User: The target is a DUF5666 domain-containing protein from Microvirgula. Where does this nanobody sit on it?

Target sequence: MLLIAALAGGLALPAQALPPPQAGQLLNVGADAVVAVRLDAVRRDGPSWTIWATVDEVFRAPLRRGDVIQISGFGGDRAPQVGARLVVALERRGAWWSLPSQDQAFPDSPALRAALRRG

Starting nanobody: QVQLVEYGGGSVQAGGYLRLSCVASGSISSLEFMGWYRQAPGKERELVASIWSDGSTQYADSVKGRFTISRDNAKNTVYLQMNSLKPEDTAVYYCAAVDRTTEQGLYWGQGTQVTVSS

Folding the sequences together gives this model.
């Protein structure tokens, strides 16, 4: 097994040694907000889920840590888990926010946050 | 617009109980969501309990089995029964409500202090 080891003899770069590809996805979609959030409440809303979430960190937006926001448009058959921490790229809808694509929400991680802080 | 006022805060010893209420008034059309958040000194605000117009409820893990949220739609009031209180429950408790028919959408009360001494 030789990943990048061409690197030389099979060395794989650890995932944390490279920027997570999700950071580029989040920063390059032209979103109105890129934030880390904690899910406070979740409700089924027709074919999707709406969540209320507390902002933990702001990477792009006119939002502040501690703001509570409503986000619509979470997909999938299973409810997003209350207490989950996510990093999301959001579109503004008046007083509310929407998640335009599931490709704009990822589990929180230290590596992802670090990459987003660097820009 | 909607105004929220919290009542029932105070001081109690650990193991005790309190009941908070939050009365909504003003131009109320439909409150889809009502809930309680709390904020302790030096900590982030956190959701404690929420109740929806259909009666469904959600709770933070730290309060499950000890706190009960309920609402009286005729009085536009939400309640939080807090049993088996711990010093860690000491915080300012804020009522929140959502009226999705307005641009502002989300409303907050001014908060009520709960202090639990050991």
């Amino acid at each position: 097994m030789l990943l990048i080891a061409a690197l030389a003899g099979g060395l794989a770069l650890p995932a944390q040694a490279l920027p997570p590809p999700q950071a580029g996805q989040l920063l390059n979609v032209g979103a109105d907000a890129v934030v880390a959030v904690r899910l406070d409440a979740v409700r089924r809303d027709g074919p999707s889920w709406t969540i209320w979430a507390t902002v933990d960190e702001v990477f792009r937006a006119p939002l502040r840590r501690g703001d509570v926001i409503q986000i619509s448009g979470f997909g999938g058959d299973r409810a997003p888990q209350v207490g989950a921490r996510l990093v999301v790229a959001l579109e503004r809808r008046g007083a509310w926010w929407s998640l335009p694509s599931q490709d704009q929400a990822f589990p929180d991680s230290p590596a992802l946050r670090a990459a987003l802080r660097r820009g | 617009q909607v105004q929220l006022v919290e009542y029932g805060g105070g001081s109690v010893q650990a193991g005790g109980y309190l009941r908070l209420s939050c009365v909504a008034s003003g131009s109320i059309s439909s409150l889809e969501f009502m809930g309680w958040y709390r904020q302790a000194p030096g900590k982030e605000r956190e959701l404690v309990a929420s109740i929806w117009s259909d009666g469904s409820t959600q709770y933070a893990d730290s309060v499950k089995g000890r706190f009960t949220i309920s609402r009286d739609n005729a009085k536009n009031t939400v309640y939080l029964q807090m049993n088996s209180l711990k010093p860690e429950d000491t915080a300012v408790y804020y009522c929140a409500a959502v009226d999705r028919t307005t641009e502002q959408g989300l409303y907050w009360g001014q908060g009520t202090q709960v202090t639990v001494s050991s």

Expert: It sits on a surface made mostly of strands. Nothing here is measured: all structures and binding effects are a model's predictions.

The binder's framework covers target D40 and V68 and forms salt bridges with target R38 and R65. CDR2 meets the target's A41 to R43 stretch and its W52, while CDR3 reaches target D45, W52, V68 and W96. Both chains have a tryptophan at position 52.

User: What does Q58L+V98R do?

Expert: Computed binding goes down, so the starting design stays. In CDR2, Q58 packs against target A41 and hydrogen-bonds to the V42 backbone, while V98 in CDR3 touches target W52 and W96. The variant has no reliable placement. Leucine's side chain cannot make that hydrogen bond, and arginine adds bulk and charge, so either could be responsible.

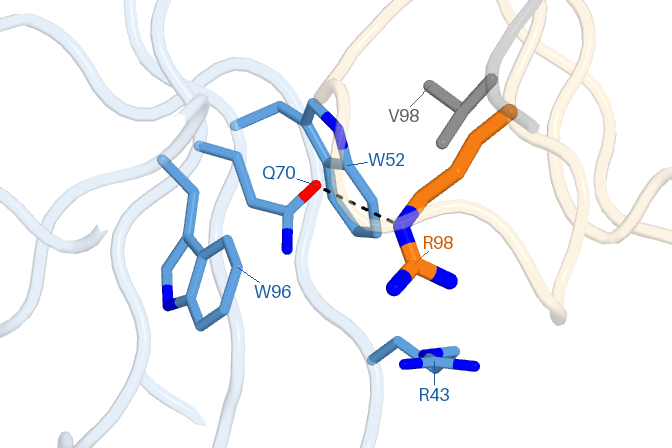
Binder V98R, with the old side chain in gray, the new one in orange, and target R43, W52, Q70 and W96 in blue. These views use one predicted model apiece and draw its polar contacts as dashes; the discussion ignores those that don't recur across predictions.

User: How about S50W+R100F?

Expert: It ranks lower and is dropped. S50 in CDR2 only grazes target A41, whereas R100 in CDR3 forms a salt bridge with target D45 and leans on W96. The new pose is uncertain. Tryptophan may crowd the interface and phenylalanine cannot form a salt bridge, but their effects are not separated.

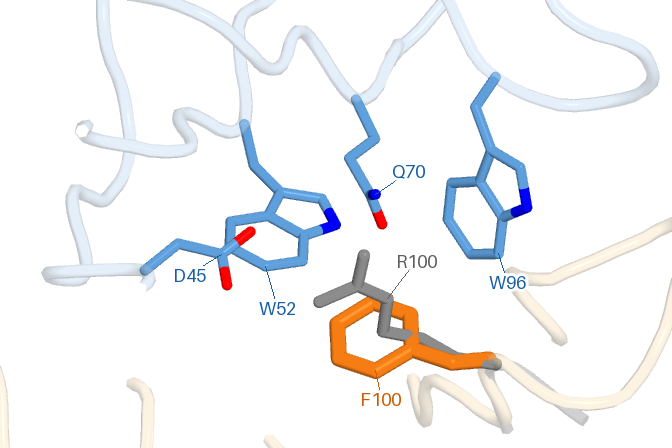
Binder R100F near target D45, W52, Q70 and W96, with the variant laid onto the earlier design's pose.

User: And W52F+Q58F, both in CDR2?

Expert: Computed binding is about unchanged, and the starting design remains. Binder F52 rests against target R43 and W52 as the tryptophan does, suggesting that a smaller ring suffices. Binder F58 trades the contact with target A41 and the V42 backbone hydrogen bond for packing against V82.

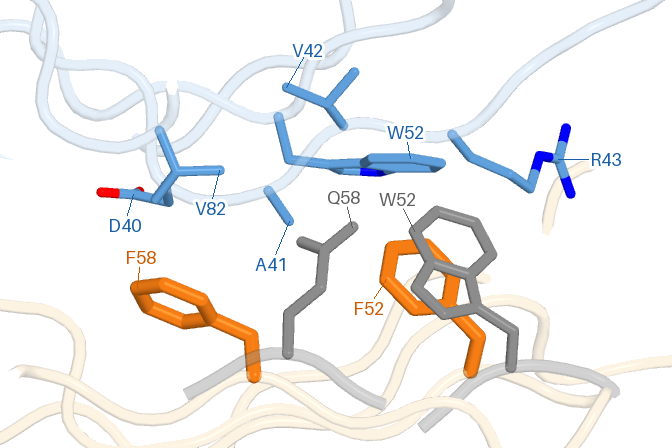
Binder W52F+Q58F with target D40, A41, V42, R43, W52 and V82.

User: What happens with L31F+W52F?

Expert: The predicted effect is positive, making this the best design so far. Binder F52 again keeps the contacts with target R43 and W52, and framework Y37 gains a hydrogen bond to target D40. Position 31, in CDR1, has no stable target contact before or after. The contacts do not reveal which mutation helps, and both carry forward.

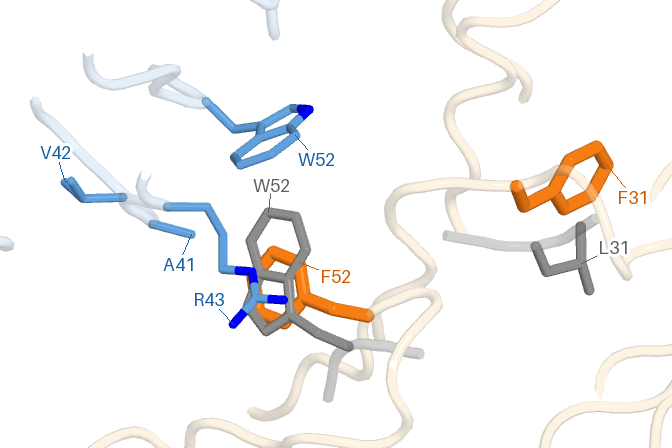
Binder L31F+W52F with target A41, V42, R43 and W52.

User: What does D99T do on that background?

Expert: It ranks about level and is not kept. D99 in CDR3 has no lasting contact with the target, and threonine only brushes target W96, while neighboring binder R100 loses its packing against that ring. The acid at 99 seems to matter little.

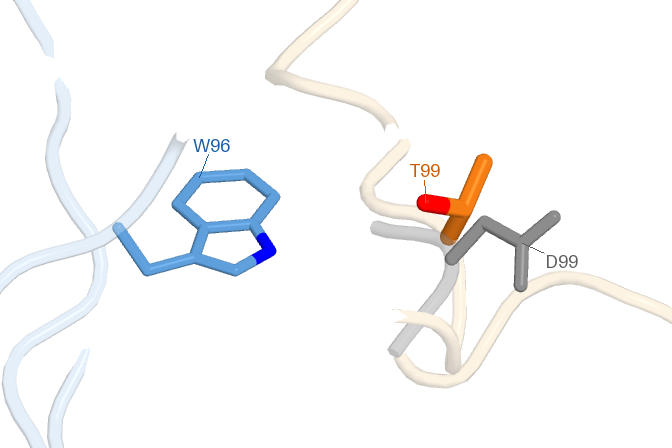
Binder D99T beside target W96.

User: What about E32L+E103I?

Expert: Computed binding goes down sharply, and the pair is discarded. E32 in CDR1 lightly touches target R43 and W52, and E103 in CDR3 skims target G94 and A95. The variant cannot be placed with confidence. Such faint contacts do not explain the drop, though removing two negative charges might matter near the target's arginines.

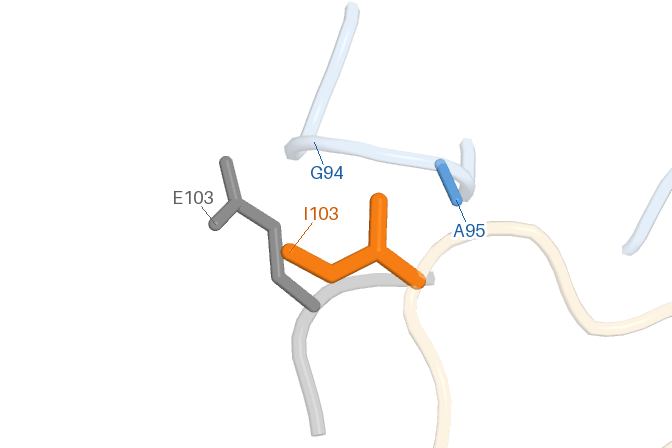
Binder E103I beside target G94 and A95.

User: And E32G+F33T, in CDR1?

Expert: This ranks far lower, so neither is kept. Binder F33 lies against target W52, which binder E32 also grazes, and no dependable pose emerges without them. Threonine may be too small to replace the ring, and glycine may loosen the loop.

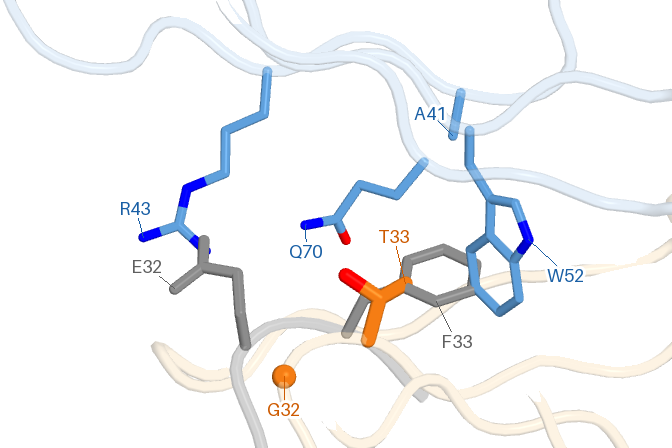
Binder E32G+F33T with target A41, R43, W52 and Q70.

User: How does E32L+D54N fare?

Expert: The predicted effect is strongly negative, and the best design so far stands. D54 in CDR2 forms a salt bridge with target R43, which neutral asparagine cannot reproduce. The variant's pose is unresolved. Losing the bridge is a plausible cause, but E32L also appears in an earlier steep drop, so D54N cannot take the blame alone.

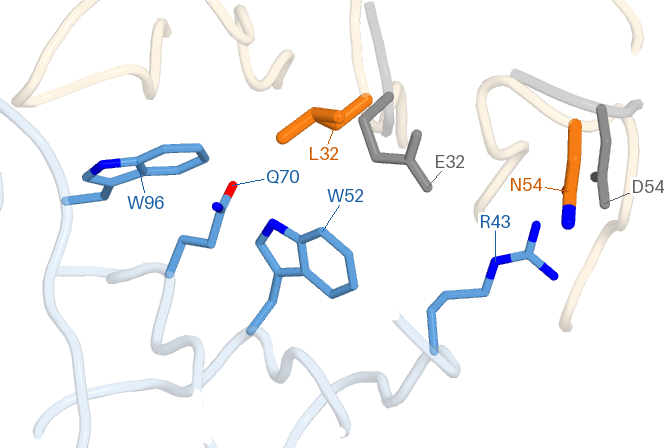
Binder E32L+D54N near target R43, W52, Q70 and W96, with the variant superimposed on the earlier design's pose.

User: What does S56Y+R100I do?

Expert: Computed binding goes up by a large margin, and this becomes the best design so far. S56 in CDR2 hardly reaches target R43, whereas tyrosine packs against it, as aromatic rings often do with arginine. In CDR3, R100 by now lies against target Q70 and W96, and isoleucine retains the W96 contact with a compact, nonpolar side chain. Either change could contribute.

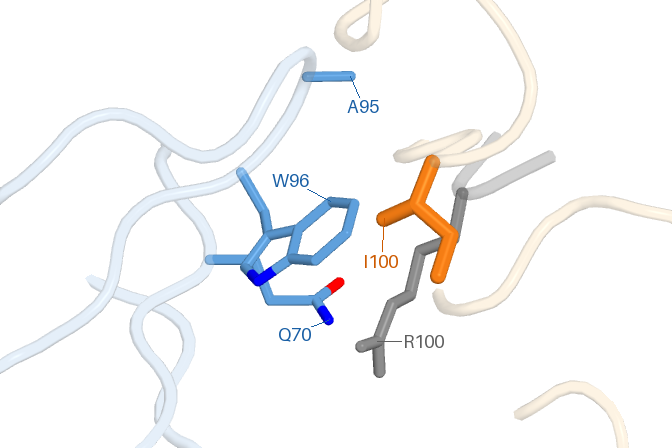
Binder R100I near target Q70, A95 and W96, with the old binder laid onto the new pose.

User: And F52E+L106V?

Expert: The variant ranks lower and is set aside. Binder E52 replaces ring packing against target R43 with a salt bridge, and both touches and hydrogen-bonds to target W52. In CDR3, V106 keeps leucine's contacts with target D67 and V68.

Packing shifts elsewhere: binder E32 gains target W52, and binder F33 and V98 gain target V68, but binder Y37 loses target V68 and binder I100 loses target W96. The new polar bonds may not repay the cost of stripping water from glutamate.

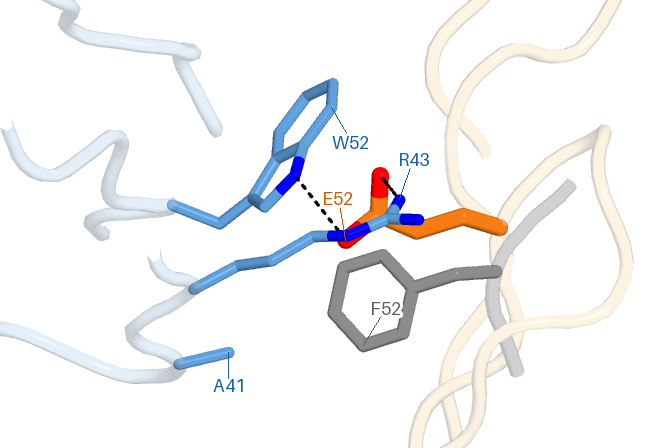
Binder F52E with target A41, R43 and W52.

User: What comes of F33W+D54P?

Expert: Computed binding goes far down, and both are left behind. The original residues supply packing against target W52 and the salt bridge to target R43, and the variant has no trustworthy pose. Proline removes the charge and constrains the CDR2 backbone, while tryptophan may be too large at binder position 33.

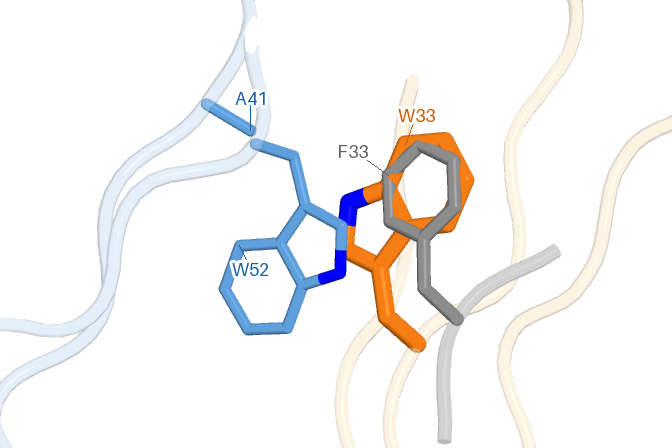
Binder F33W beside target A41 and W52.

User: How about F52V+I100L?

Expert: Its predicted effect is negative, so it is not adopted. Binder L100 reaches target Q70 and A95 as well as W96, but binder V52 keeps only target W52. Target R43 also loses binder D54 and Y56, taking instead a salt bridge from binder E32 and a hydrogen bond from S53. Binder F33 picks up target A41. The ring at binder 52 may help organize the contacts around the arginine, though this pair does not isolate it.

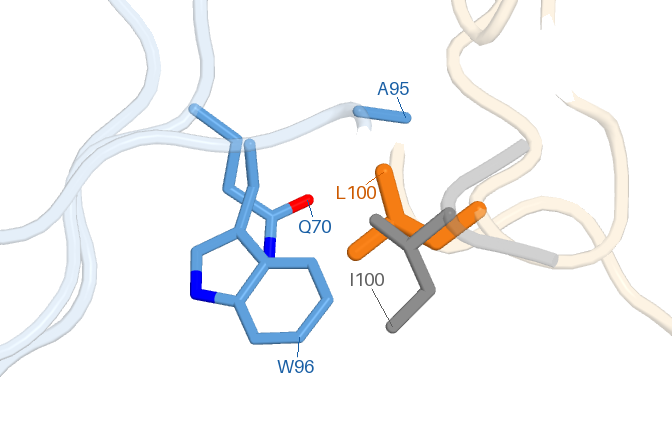
Binder I100L with target Q70, A95 and W96.

User: What does the reversal Y56S show?

Expert: Computed binding goes down, so tyrosine stays. Serine hydrogen-bonds to target R43 in place of the ring's packing, and binder V98 loses contact with target W52. As a single mutation, this shows that Y56 itself contributes to the prediction, probably by covering more of the arginine.

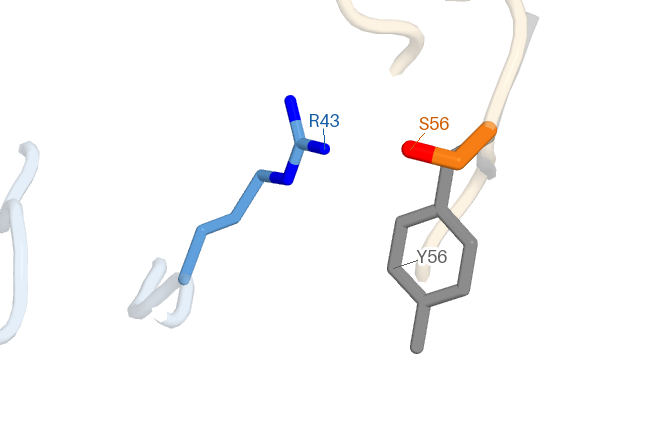
Binder Y56S beside target R43.

User: And L106N?

Expert: It ranks higher and becomes the best design so far. Leucine touches target D67 and V68, while asparagine keeps only D67. However, binder V98 now packs against target V68, and framework W108 gains a hydrogen bond to the target's G66 backbone. The benefit may be indirect, with asparagine letting its neighbors settle against this strand.

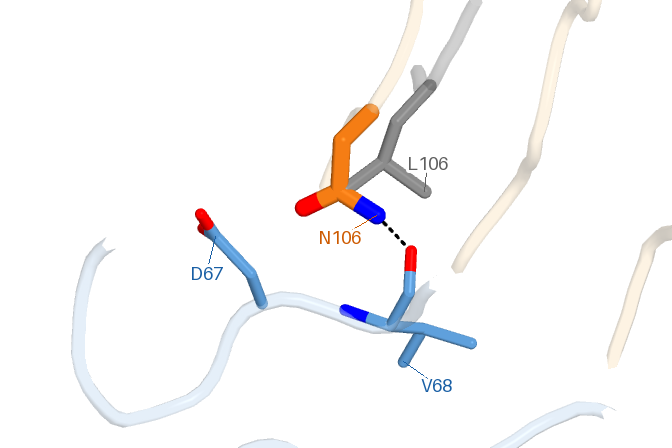
Binder L106N beside target D67 and V68.

User: What about D54S+T101M?

Expert: The predicted effect is large and negative, and neither carries forward. Serine removes the charge that pairs with target R43, while methionine replaces a CDR3 threonine that just brushes target A95. No convincing pose results. Every variant replacing binder D54 falls steeply, which points to the salt bridge, although each has a second mutation.

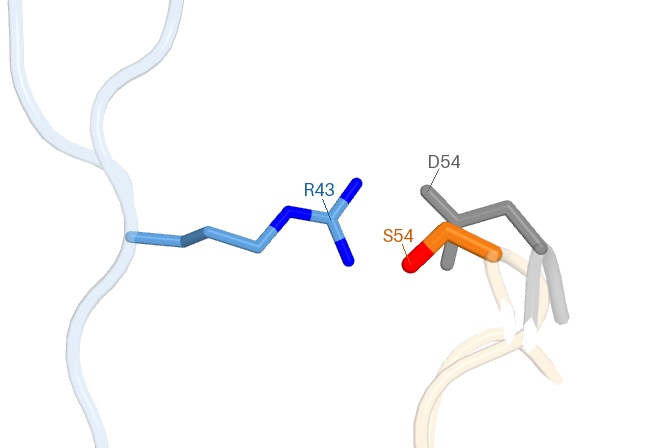
Binder D54S beside target R43.

User: How does S50Y+N106V compare?

Expert: It ranks far lower and is dropped. Binder S50 has no persistent contact here, and tyrosine adds packing against target A41. Valine gives up target D67 and scarcely meets V68. Binder Q58 and W108 lose their hydrogen bonds to the backbone of target V42 and G66, and binder V98 leaves target V68. Bulk at 50, valine at 106, or both may unsettle the fit.

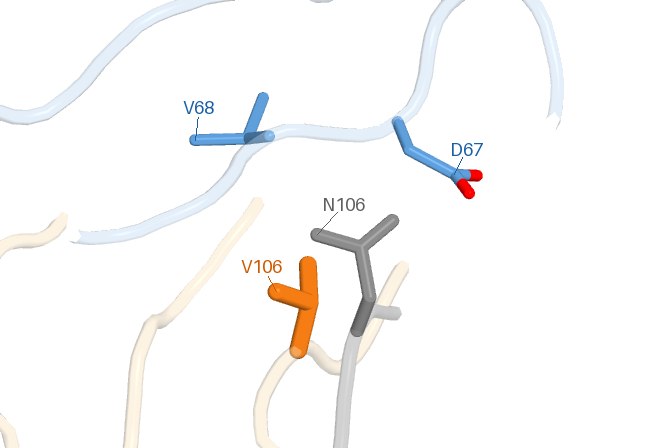
Binder N106V beside target D67 and V68.

User: And I100S+N106S?

Expert: Computed binding holds about steady, so the best design so far is retained. Binder S100 exchanges packing against target W96 for glancing contacts with Q70, A95 and W96. Binder S106 leaves target D67 to pack against V68 and hydrogen-bond to its backbone. A gain may offset a loss, or both mutations may be nearly neutral.

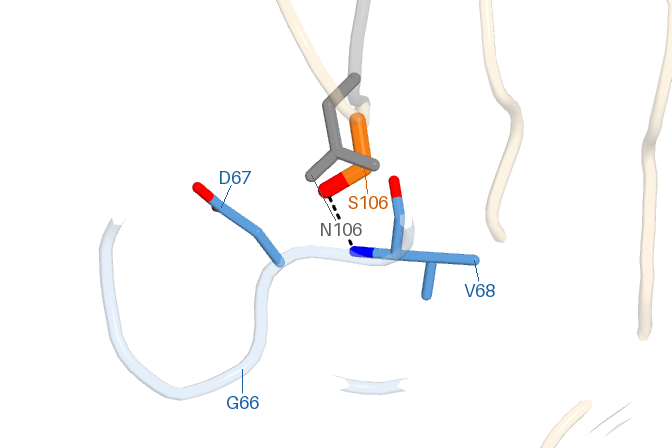
Binder N106S with target G66, D67 and V68.

User: Which design is best overall?

Expert: The one carrying L31F+W52F+S56Y+R100I+L106N. It ranks far higher than the start, and its interface is predicted with confidence.

Final nanobody: QVQLVEYGGGSVQAGGYLRLSCVASGSISSFEFMGWYRQAPGKERELVASIFSDGYTQYADSVKGRFTISRDNAKNTVYLQMNSLKPEDTAVYYCAAVDITTEQGNYWGQGTQVTVSS

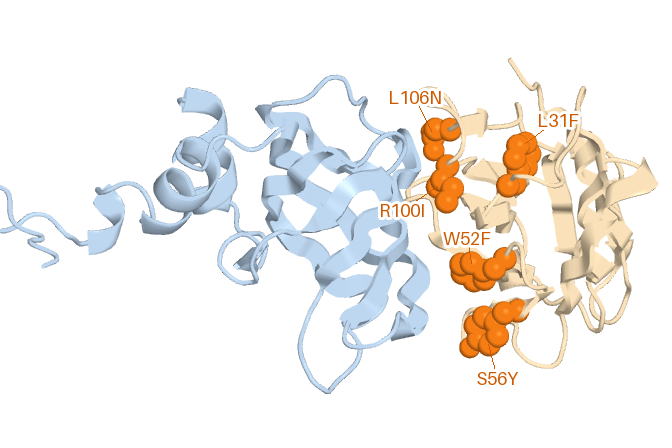
The whole final complex, with the target in pale blue, the binder in pale orange, and side chains that differ from the start as orange spheres.

User: What does this target want from a binder?

Expert: The predictions favor surrounding target R43 with aromatic rings at binder 52 and 56 and an acid at 54, with the most direct evidence for Y56. Binder F33 and F52 cover target W52. Binder I100 meets target W96, though serine is tolerated there alongside N106S. At binder 106, a modest polar side chain is favored, with V98 and W108 covering target V68.

The framework also carries the interface: Y37 and L47 meet target D40, and E44 pairs with target R38 and R85. Binder R45, Q58 and W108 add hydrogen bonds involving backbone atoms. The framework positions are never varied, so their preferences are unknown.

The predictions disfavor variants that replace binder E32, F33 or D54, remove the ring at 52 or 56, or put a bulky ring at 50, arginine at 98 or valine at 106. Most of these warnings rest on paired mutations. Around target R43 in particular, they favor keeping aromatic packing over trading it for a new polar bond.